An arginine on a loop of the target, a BlaI/MecI/CopY family transcriptional regulator, lies where the first two CDRs of the starting nanobody meet. The site extends from there to a helix, nearby strands and the target's N-terminus.

Target sequence: MGNYKLAEAEEKFAEIIWAHEPISSSELVKVCEKEMNWKKSTTYTVLKKLCQKGIFQNENTTVTARMSREEFYGMQSRKYVEDVFAGSLPRFLTAFCGGRKLSSKEVEEMQRFINEYQEETE

Starting nanobody: QVQLQESGGGLVQPGGSLRLSCAASGSIFGDYVMGWYRQPPGKQREWVATISVFGKKNYADSVKGRFAISRDNAKNTVYLQMNDLKPEDTAVYYCNAVDGDTQSWGQGTQVTVSS

Backbone model:
């Protein structure tokens, strides 16, 4: 599993793209100059990096997402569980919930997820 | 590192159909954003279609409505269904896999659309 962890500035840049896509690369430069005080060269360098990671693409000067925001953070979460908990979702949940009391709403939502997941995978 | 092997290329008449397959081995297929690219004779490689980990699909304008990308994670395979083929679709087609750290390419499969 690859590494989708981004530096803080790169993550802010990704959030801008998800909020504006599809967007021309020239318009993206203007947005990043205004919102991040980035030079044109910085925007293109970081865009190239994120495209090489498979998060975005720049085709015919139009920037679109190859991964949705939800997919991106989902893959980060899977990587974390893989690295820290040997891929064990139960171990992750045990650690996450240790010393915390979940609301009855949270428990109900988790139970519903498990039930629906079983129906779809069986 | 994932290893990719394309198949299903060949010679076809205009208006015909082909289905390309790309089998992946050596790594966890389900973690990859997959894509198809092509290199027409004498031209640079160009993007055709991509499919994300969760199945989000994107297509180049030149193939939209005619080509369909899909993946079967149980078989570690990505497919490109190509319909209503035109002479300008003639190219070597390459499979691509990206996992956030690495990018892998297949060897390519020739598609020739000619009467």
């Amino acid at each position: 599993m690859g590494n989708y962890k981004l530096a803080e500035a790169e993550e802010k840049f990704a959030e801008i793209i998800w909020a504006h896509e599809p967007i021309s690369s020239s318009e993206l430069v203007k947005v990043c100059e205004k919102e991040m005080n980035w030079k044109k060269s910085t925007t293109y360098t970081v865009l190239k990096k994120l495209c090489q990671k498979g998060i975005f693409q720049n085709e015919n000067t139009t920037v679109t997402a190859r991964m949705s925001r939800e997919e991106f953070y989902g893959m980060q979460s899977r990587k974390y569980v893989e690295d820290v908990f040997a891929g064990s979702l139960p171990r992750f949940l045990t650690a996450f919930c240790g010393g915390r009391k979940l609301s009855s709403k949270e428990v109900e939502e988790m139970q519903r997820f498990i039930n629906e997941y079983q129906e779809e995978t069986e | 590192q994932v290893q990719l092997q394309e198949s299903g290329g060949g010679l076809v008449q205009p208006g015909g159909s082909l289905r390309l397959s790309c089998a992946a081995s050596g790594s966890i297929f389900g973690d990859y954003v997959m894509g198809w690219y092509r290199q027409p004779p004498g031209k640079q490689r160009e993007w055709v279609a991509t499919i994300s980990v969760f199945g989000k699909k994107n297509y180049a304008d030149s193939v939209k409505g005619r080509f369909a990308i899909s993946r079967d994670n149980a078989k570690n395979t990505v497919y490109l269904q190509m319909n209503d083929l035109k002479p300008e679709d003639t190219a070597v087609y390459y499979c691509n896999a990206v996992d956030g750290d690495t990018q892998s390419w297949g060897q390519g499969t020739q598609v020739t659309v000619s009467s």

That arginine is Arg66; numbering is sequential along each chain, with no antibody scheme applied. Every structure and outcome here comes from computation, and none from an experiment. Each round alters the template, meaning the best design so far, and substitutions are always in the nanobody.

Round 1 combines D31S, V53D and N96V. Asp31 in CDR1 rests against target Met1 and Met75, Val53 in CDR2 also meets Met75, and Asn96 in CDR3 grazes Arg66. The calculation strongly disfavors the set. No reliable pose emerges. Placing a carboxylate against the nonpolar Met75 may be costly, but the three effects cannot be separated.

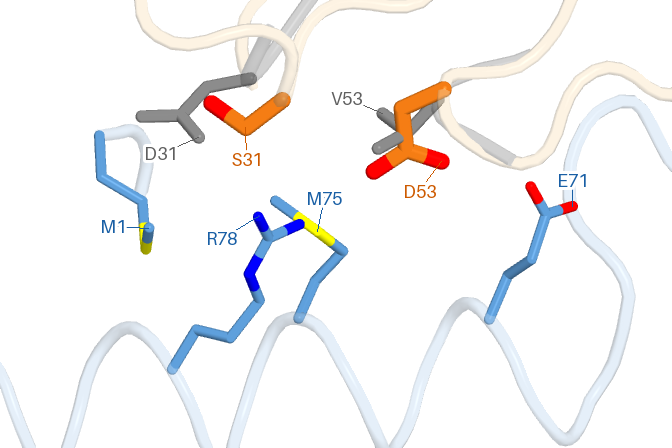
D31S and V53D, overlaid on the template's pose near target Met1, Glu71, Met75 and Arg78, with old side chains gray, new ones orange and target residues blue. Here and below, any dashes link polar atoms that lie close in one sampled model; some don't hold up in repeat predictions, and the text doesn't count them.

Round 2 makes V33L and M34Q in CDR1 and V98F in CDR3. Val33 lies against target Arg66 and Met67, Met34 brushes Arg66, and Val98 sits on target Lys53 and Gly54. This variant is disfavored, and its placement is uncertain. Enlarging both valines could crowd the interface, while glutamine at a normally inward-facing position could unsettle the fold.

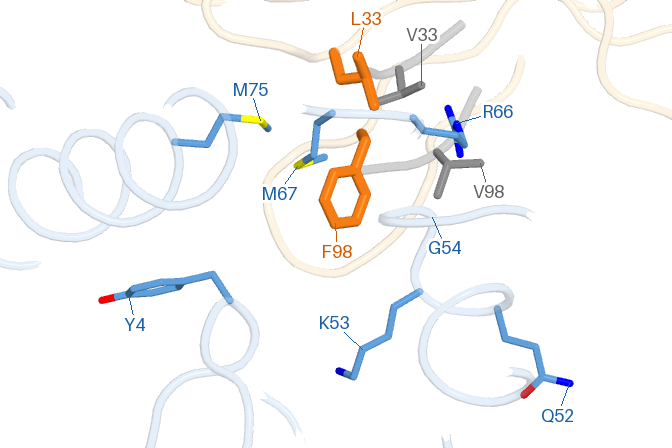
V98F and V33L beside target Lys53, Gly54, Arg66 and Met67.

Round 3 tests G100E alone, at a CDR3 glycine whose backbone hydrogen-bonds to target Tyr4 and Lys53. It is heavily disfavored, leaving no dependable pose. Glycine allows backbone angles and close approaches that other residues resist, and the loop probably needs that freedom to make these bonds.

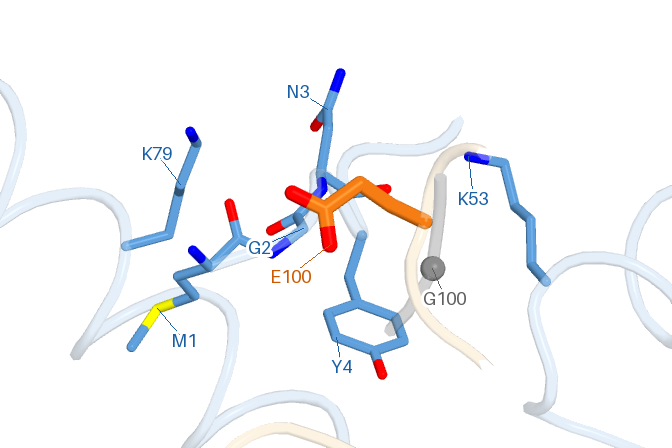
G100E, overlaid on the template's pose near target Asn3, Tyr4 and Lys53.

Round 4 introduces F54W in CDR2, where Phe54 leans on target Glu71 and hydrogen-bonds to it through the nanobody backbone. The calculation favors the substitution, and it enters the template. Trp54 keeps that bond and spreads across Glu70, Glu71 and Gly74 of the target helix. A glycine leaves room on a helix surface, which likely suits the broader indole ring. Nanobody Lys56 trades its hydrogen bond to target Ala65 for packing.

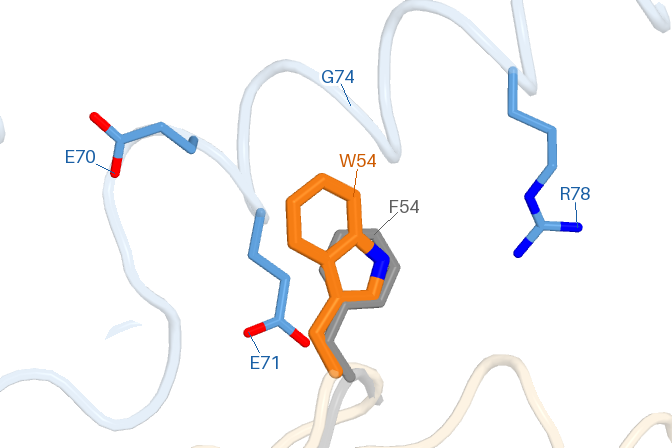
F54W beside target Glu70, Glu71, Gly74 and Arg78.

Round 5 brings S52H, W54R and V98Q. Ser52 in CDR2 hydrogen-bonds to target Glu71, Trp54 covers the helix, and Val98 contacts target Lys53 and Gly54. The combination is strongly disfavored and cannot be placed with confidence. Replacing two hydrophobic side chains with flexible polar ones may cost more than arginine could gain from the nearby glutamates.

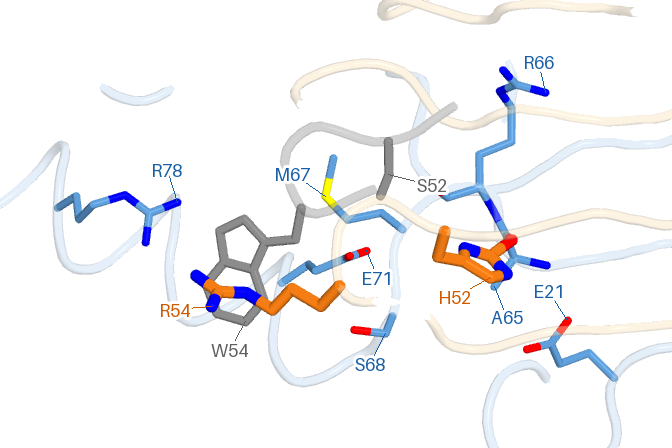
W54R and S52H near target Arg66, Ser68, Glu71 and Arg78.

Round 6 makes T50N, S52N and D99A. Thr50 in CDR2 hydrogen-bonds to target Gln57 and touches Arg66, Ser52 bonds to target Glu71, and Asp99 in CDR3 meets target Gly2. The calculation disfavors this by a wide margin. Without a trustworthy pose, the contacts cannot show which substitution is responsible.

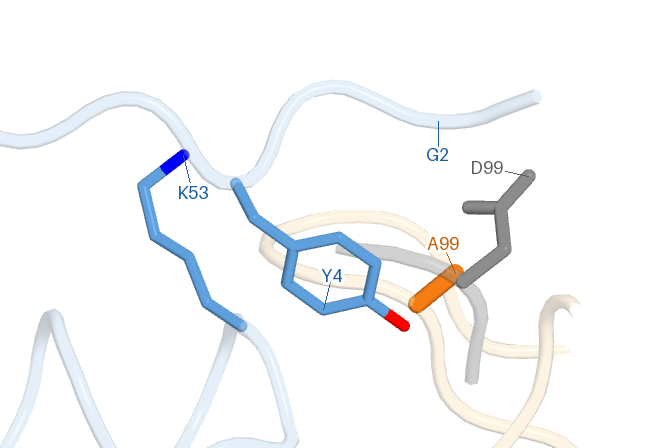
D99A, overlaid on the template's pose near target Gly2, Tyr4 and Lys53.

Round 7 changes only the aspartate beside target Gly2, through D99Q. The result is disfavored. Gln99 reaches target Met1 and Gly2 and hydrogen-bonds to the Gly2 backbone, while nanobody Asp101 gains a salt bridge to target Lys53. However, Gly100 loses its backbone bonds to Lys53, and Asp101 its bond to target Asn3. The longer side chain seems to win contacts at its neighbors' expense.

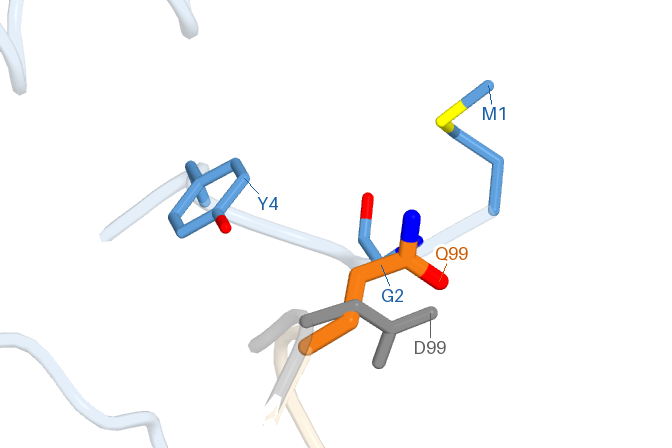
D99Q beside target Met1, Gly2 and Tyr4.

Round 8 combines D31H, N58F and G100L. In the template, Asp31 touches target Met1 and forms a salt bridge with target Arg78, Asn58 in CDR2 hydrogen-bonds to the backbone of target Ala65, and Gly100 bonds to Lys53. The calculation disfavors the trio. His31 hydrogen-bonds to Arg78, Phe58 lies on Ala65 and Arg66, and Leu100 reaches target Tyr4, Ile55, Met67, Phe72 and Met75. This hydrophobic packing apparently fails to repay the lost hydrogen bonds, including Thr50's to target Gln57.

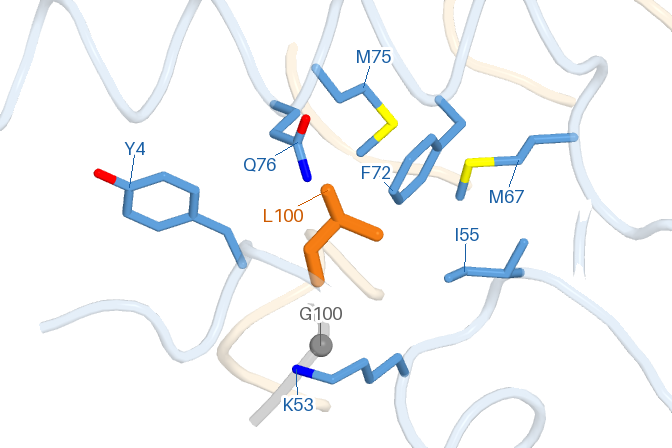
G100L among target Tyr4, Ile55, Met67, Phe72 and Met75.

Round 9 tries D101M in CDR3. Asp101 sits against target Gly2 and Asn3 and hydrogen-bonds to the Asn3 backbone. Methionine is strongly disfavored. It contacts target Asn3 and Tyr4, but the pose shifts, and CDR2 gives up contacts with target Ala65 and Met75. The aspartate's polar bond probably helps hold the whole nanobody in register.

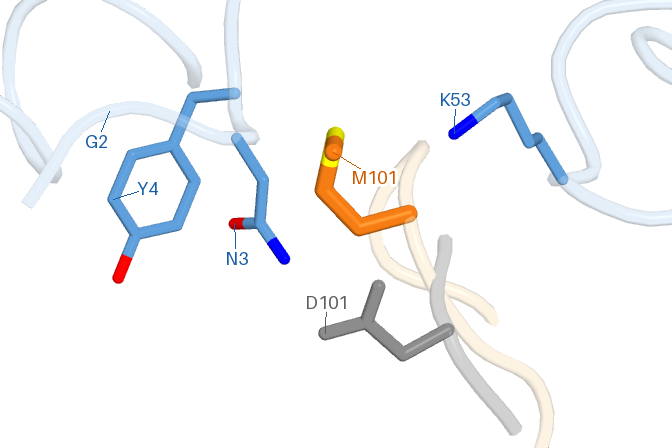
D101M beside target Gly2, Asn3, Tyr4 and Lys53.

Round 10 applies G100I to the glycine that pairs with the backbone of target Lys53. The calculation sharply disfavors it. Ile100 packs against target Tyr4, Phe72, Met75 and Gln76, but the pairing disappears and the nanobody moves, breaking CDR2 hydrogen bonds to target Gln57 and Ala65. Making room for a side chain here appears to disrupt distant parts of the interface.

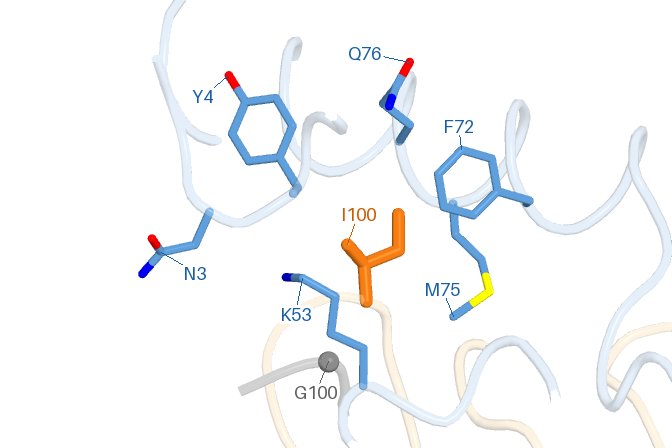
G100I near target Tyr4, Lys53, Phe72, Met75 and Gln76.

Round 11 makes S52D, N58Y and Q103L. Ser52 and Asn58 hydrogen-bond to target Glu71 and Ala65 respectively, while Gln103 in CDR3 only skims target Gln52. This set is heavily disfavored, with no reliable pose. Repulsion between Asp52 and Glu71 is one plausible cause, and the bulk of Tyr58 another.

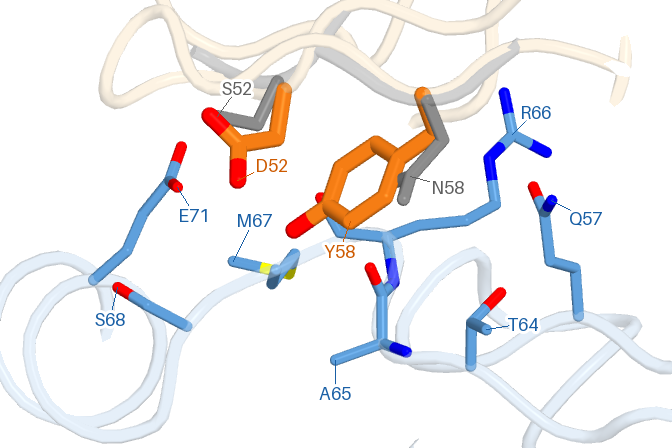
N58Y and S52D, overlaid on the template's pose near target Gln57, Ala65, Arg66 and Glu71.

Round 12 introduces T50K, D99T and G100K. On the target, Thr50 engages Gln57 and Arg66, Asp99 meets Gly2, and Gly100 bonds to Lys53. The calculation strongly disfavors the variant and settles on no clear placement. Losing the glycine may be enough, and both new lysines would also sit near positive target residues.

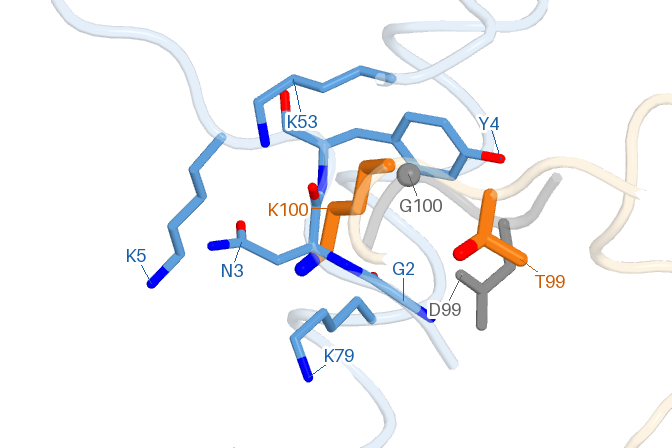
G100K and D99T, overlaid on the template's pose near target Gly2, Tyr4, Lys53 and Lys79.

Round 13 combines G35D, V98S and D101F. Gly35 in CDR1 is at the edge of contact with Arg66, Val98 rests on target Lys53 and Gly54, and Asp101 engages target Gly2 and Asn3. Together they are disfavored by a large margin. Asp35 forms a salt bridge with Arg66, Ser98 bonds to the Lys53 backbone, and Phe101 touches target Asn3, Tyr4, Lys5, Phe72 and Lys79. Yet the pose shifts and CDR2 loses its hold on target Ala65. The resemblance to round 9 suggests that removing Asp101 contributes.

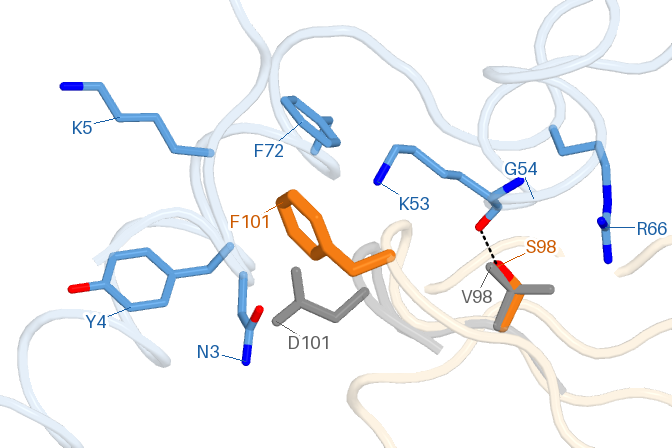
D101F and V98S near target Asn3, Tyr4, Lys53 and Phe72, with the template overlaid on the new pose.

Round 14 tests D31N, S52M and N58K. Asp31 contacts target Met1 and Arg78, Ser52 bonds to target Glu71, and Asn58 to target Ala65. The calculation disfavors the change. Lys58 now forms a salt bridge with Glu71, Met52 lies against target Met67 and Met75, and Asn31 only grazes target Glu82. Nanobody Val33, Trp47 and Thr50 each lose a contact, suggesting that the new interactions displace a better arrangement.

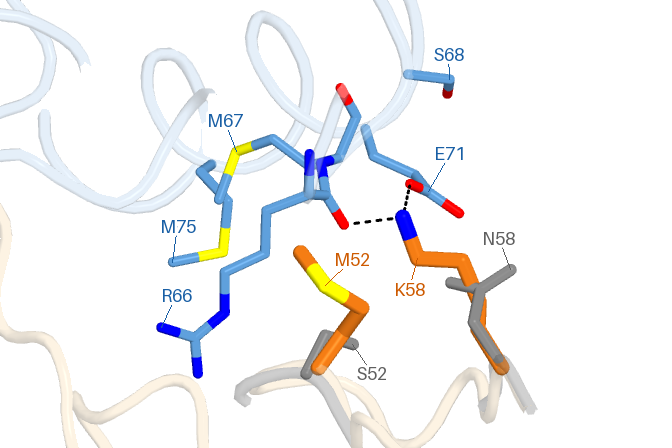
N58K and S52M near target Arg66, Met67, Glu71 and Met75, with the template overlaid on the new pose.

Round 15 makes G30K, N58L and D99N. Gly30 in CDR1 has no steady partner, Asn58 bonds to target Ala65, and Asp99 touches target Gly2. The calculation is essentially indifferent, so the template stays. Lys30 approaches the like charge of target Arg78, Leu58 makes only glancing contacts, and the Asn99 backbone bonds to target Tyr4. Nanobody Lys56 regains its hydrogen bond to Ala65, perhaps offsetting the one lost with Asn58.

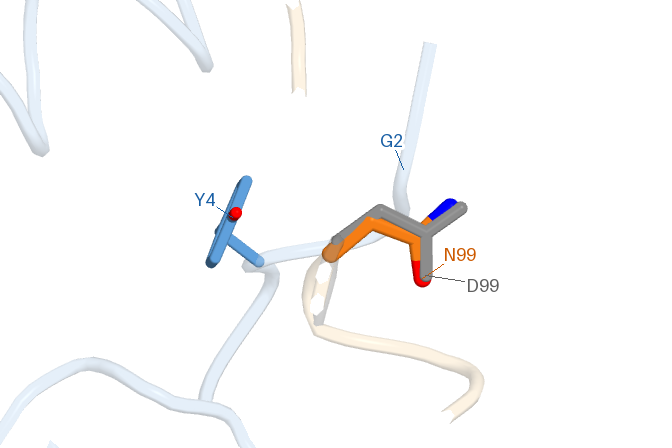
D99N beside target Gly2 and Tyr4.

Round 16 brings W54F, V98A and Q103E. Trp54 spans target Glu70, Glu71 and Gly74, Val98 meets target Lys53 and Gly54, and Gln103 brushes target Gln52. This variant is disfavored. Phe54 retains only Glu71, while Ala98 and Glu103 scarcely reach the target. Undoing the gain of round 4 likely explains at least part of the decline.

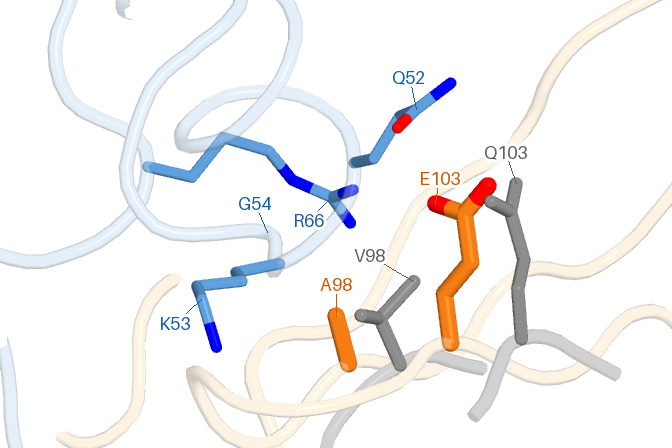
V98A and Q103E near target Gln52, Lys53, Gly54 and Arg66.

Round 17 isolates V98A, trimming the side chain that lies on target Lys53 and Gly54. It is neither clearly favored nor disfavored, and Val98 stays in the template. Ala98 still touches Gly54. Nanobody Tyr37 and Asn96 gain hydrogen bonds to Arg66 as Thr50 and Val53 lose contacts, an apparently even trade. The loss in round 16 therefore probably owes more to W54F or Q103E.

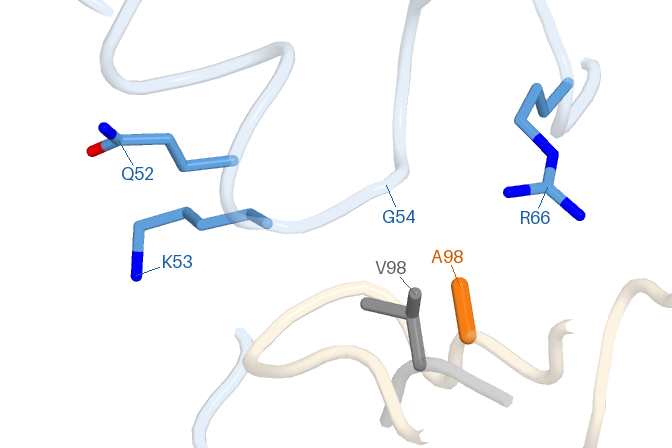
V98A near target Gln52, Lys53, Gly54 and Arg66.

Round 18 combines S52G, V98I and D99N. Ser52 hydrogen-bonds to target Glu71, Val98 sits on target Lys53 and Gly54, and Asp99 rests against target Gly2. The calculation favors the set, and all three enter the template. Ile98 keeps the valine's partners, while Gly52 and Asn99 make only faint contact. Elsewhere, nanobody Asp31 gains a backbone bond to target Tyr4, Val33 reaches Gly54, and Val53 packs against Glu71, though Val53 and Gly100 each give up a hydrogen bond. The loops may settle more snugly, but no single substitution can take the credit.

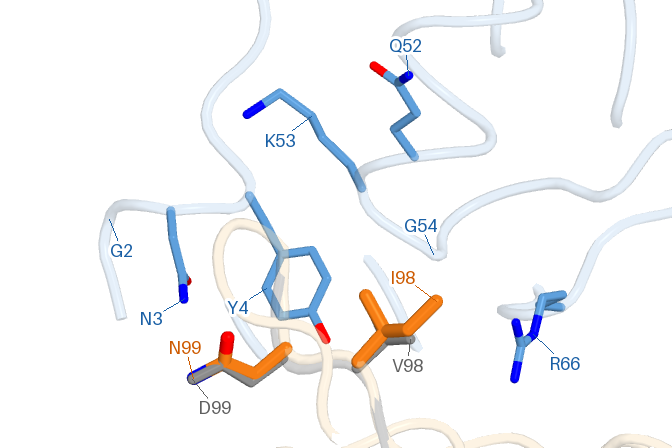
V98I and D99N near target Gly2, Tyr4, Lys53 and Gly54.

The best design overall carries S52G, F54W, V98I and D99N. The calculation strongly favors it over the starting nanobody, with moderate confidence in the predicted interface.

Final nanobody: QVQLQESGGGLVQPGGSLRLSCAASGSIFGDYVMGWYRQPPGKQREWVATIGVWGKKNYADSVKGRFAISRDNAKNTVYLQMNDLKPEDTAVYYCNAINGDTQSWGQGTQVTVSS

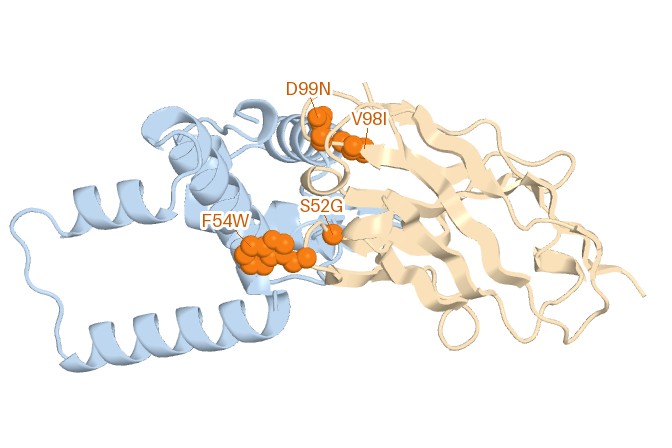
The final complex, with the target pale blue, the nanobody pale orange and side chains that differ from the start shown as orange spheres.

Against this target, the predictions favor a binder anchored on both sides of Arg66. On the helix side, they prefer tryptophan at position 54, covering target Glu70, Glu71 and Gly74 while the CDR2 backbone hydrogen-bonds to Glu71. On the other side, they prefer Gly100 for backbone pairing with target Lys53, and the short, acidic Asp101 beside target Asn3 and Lys53. Between these anchors, the best design keeps compact Val33 and Thr50 against Arg66, Val53 on target Met75, Trp47 on target Gln57 and Glu59, and Asn58 bonded to target Ala65, although none is tested alone.

Position 98 accepts alanine, valine or isoleucine. Glycine at 52 and asparagine at 99 are supported only in combination, and every variant with a residue larger than serine at 52 is disfavored, always alongside other substitutions. The predictions argue against a side chain at 100, a large hydrophobic residue at 101 and glutamine at 99. They also warn against new packing or salt bridges that come at the price of shifting the nanobody off its existing hydrogen bonds.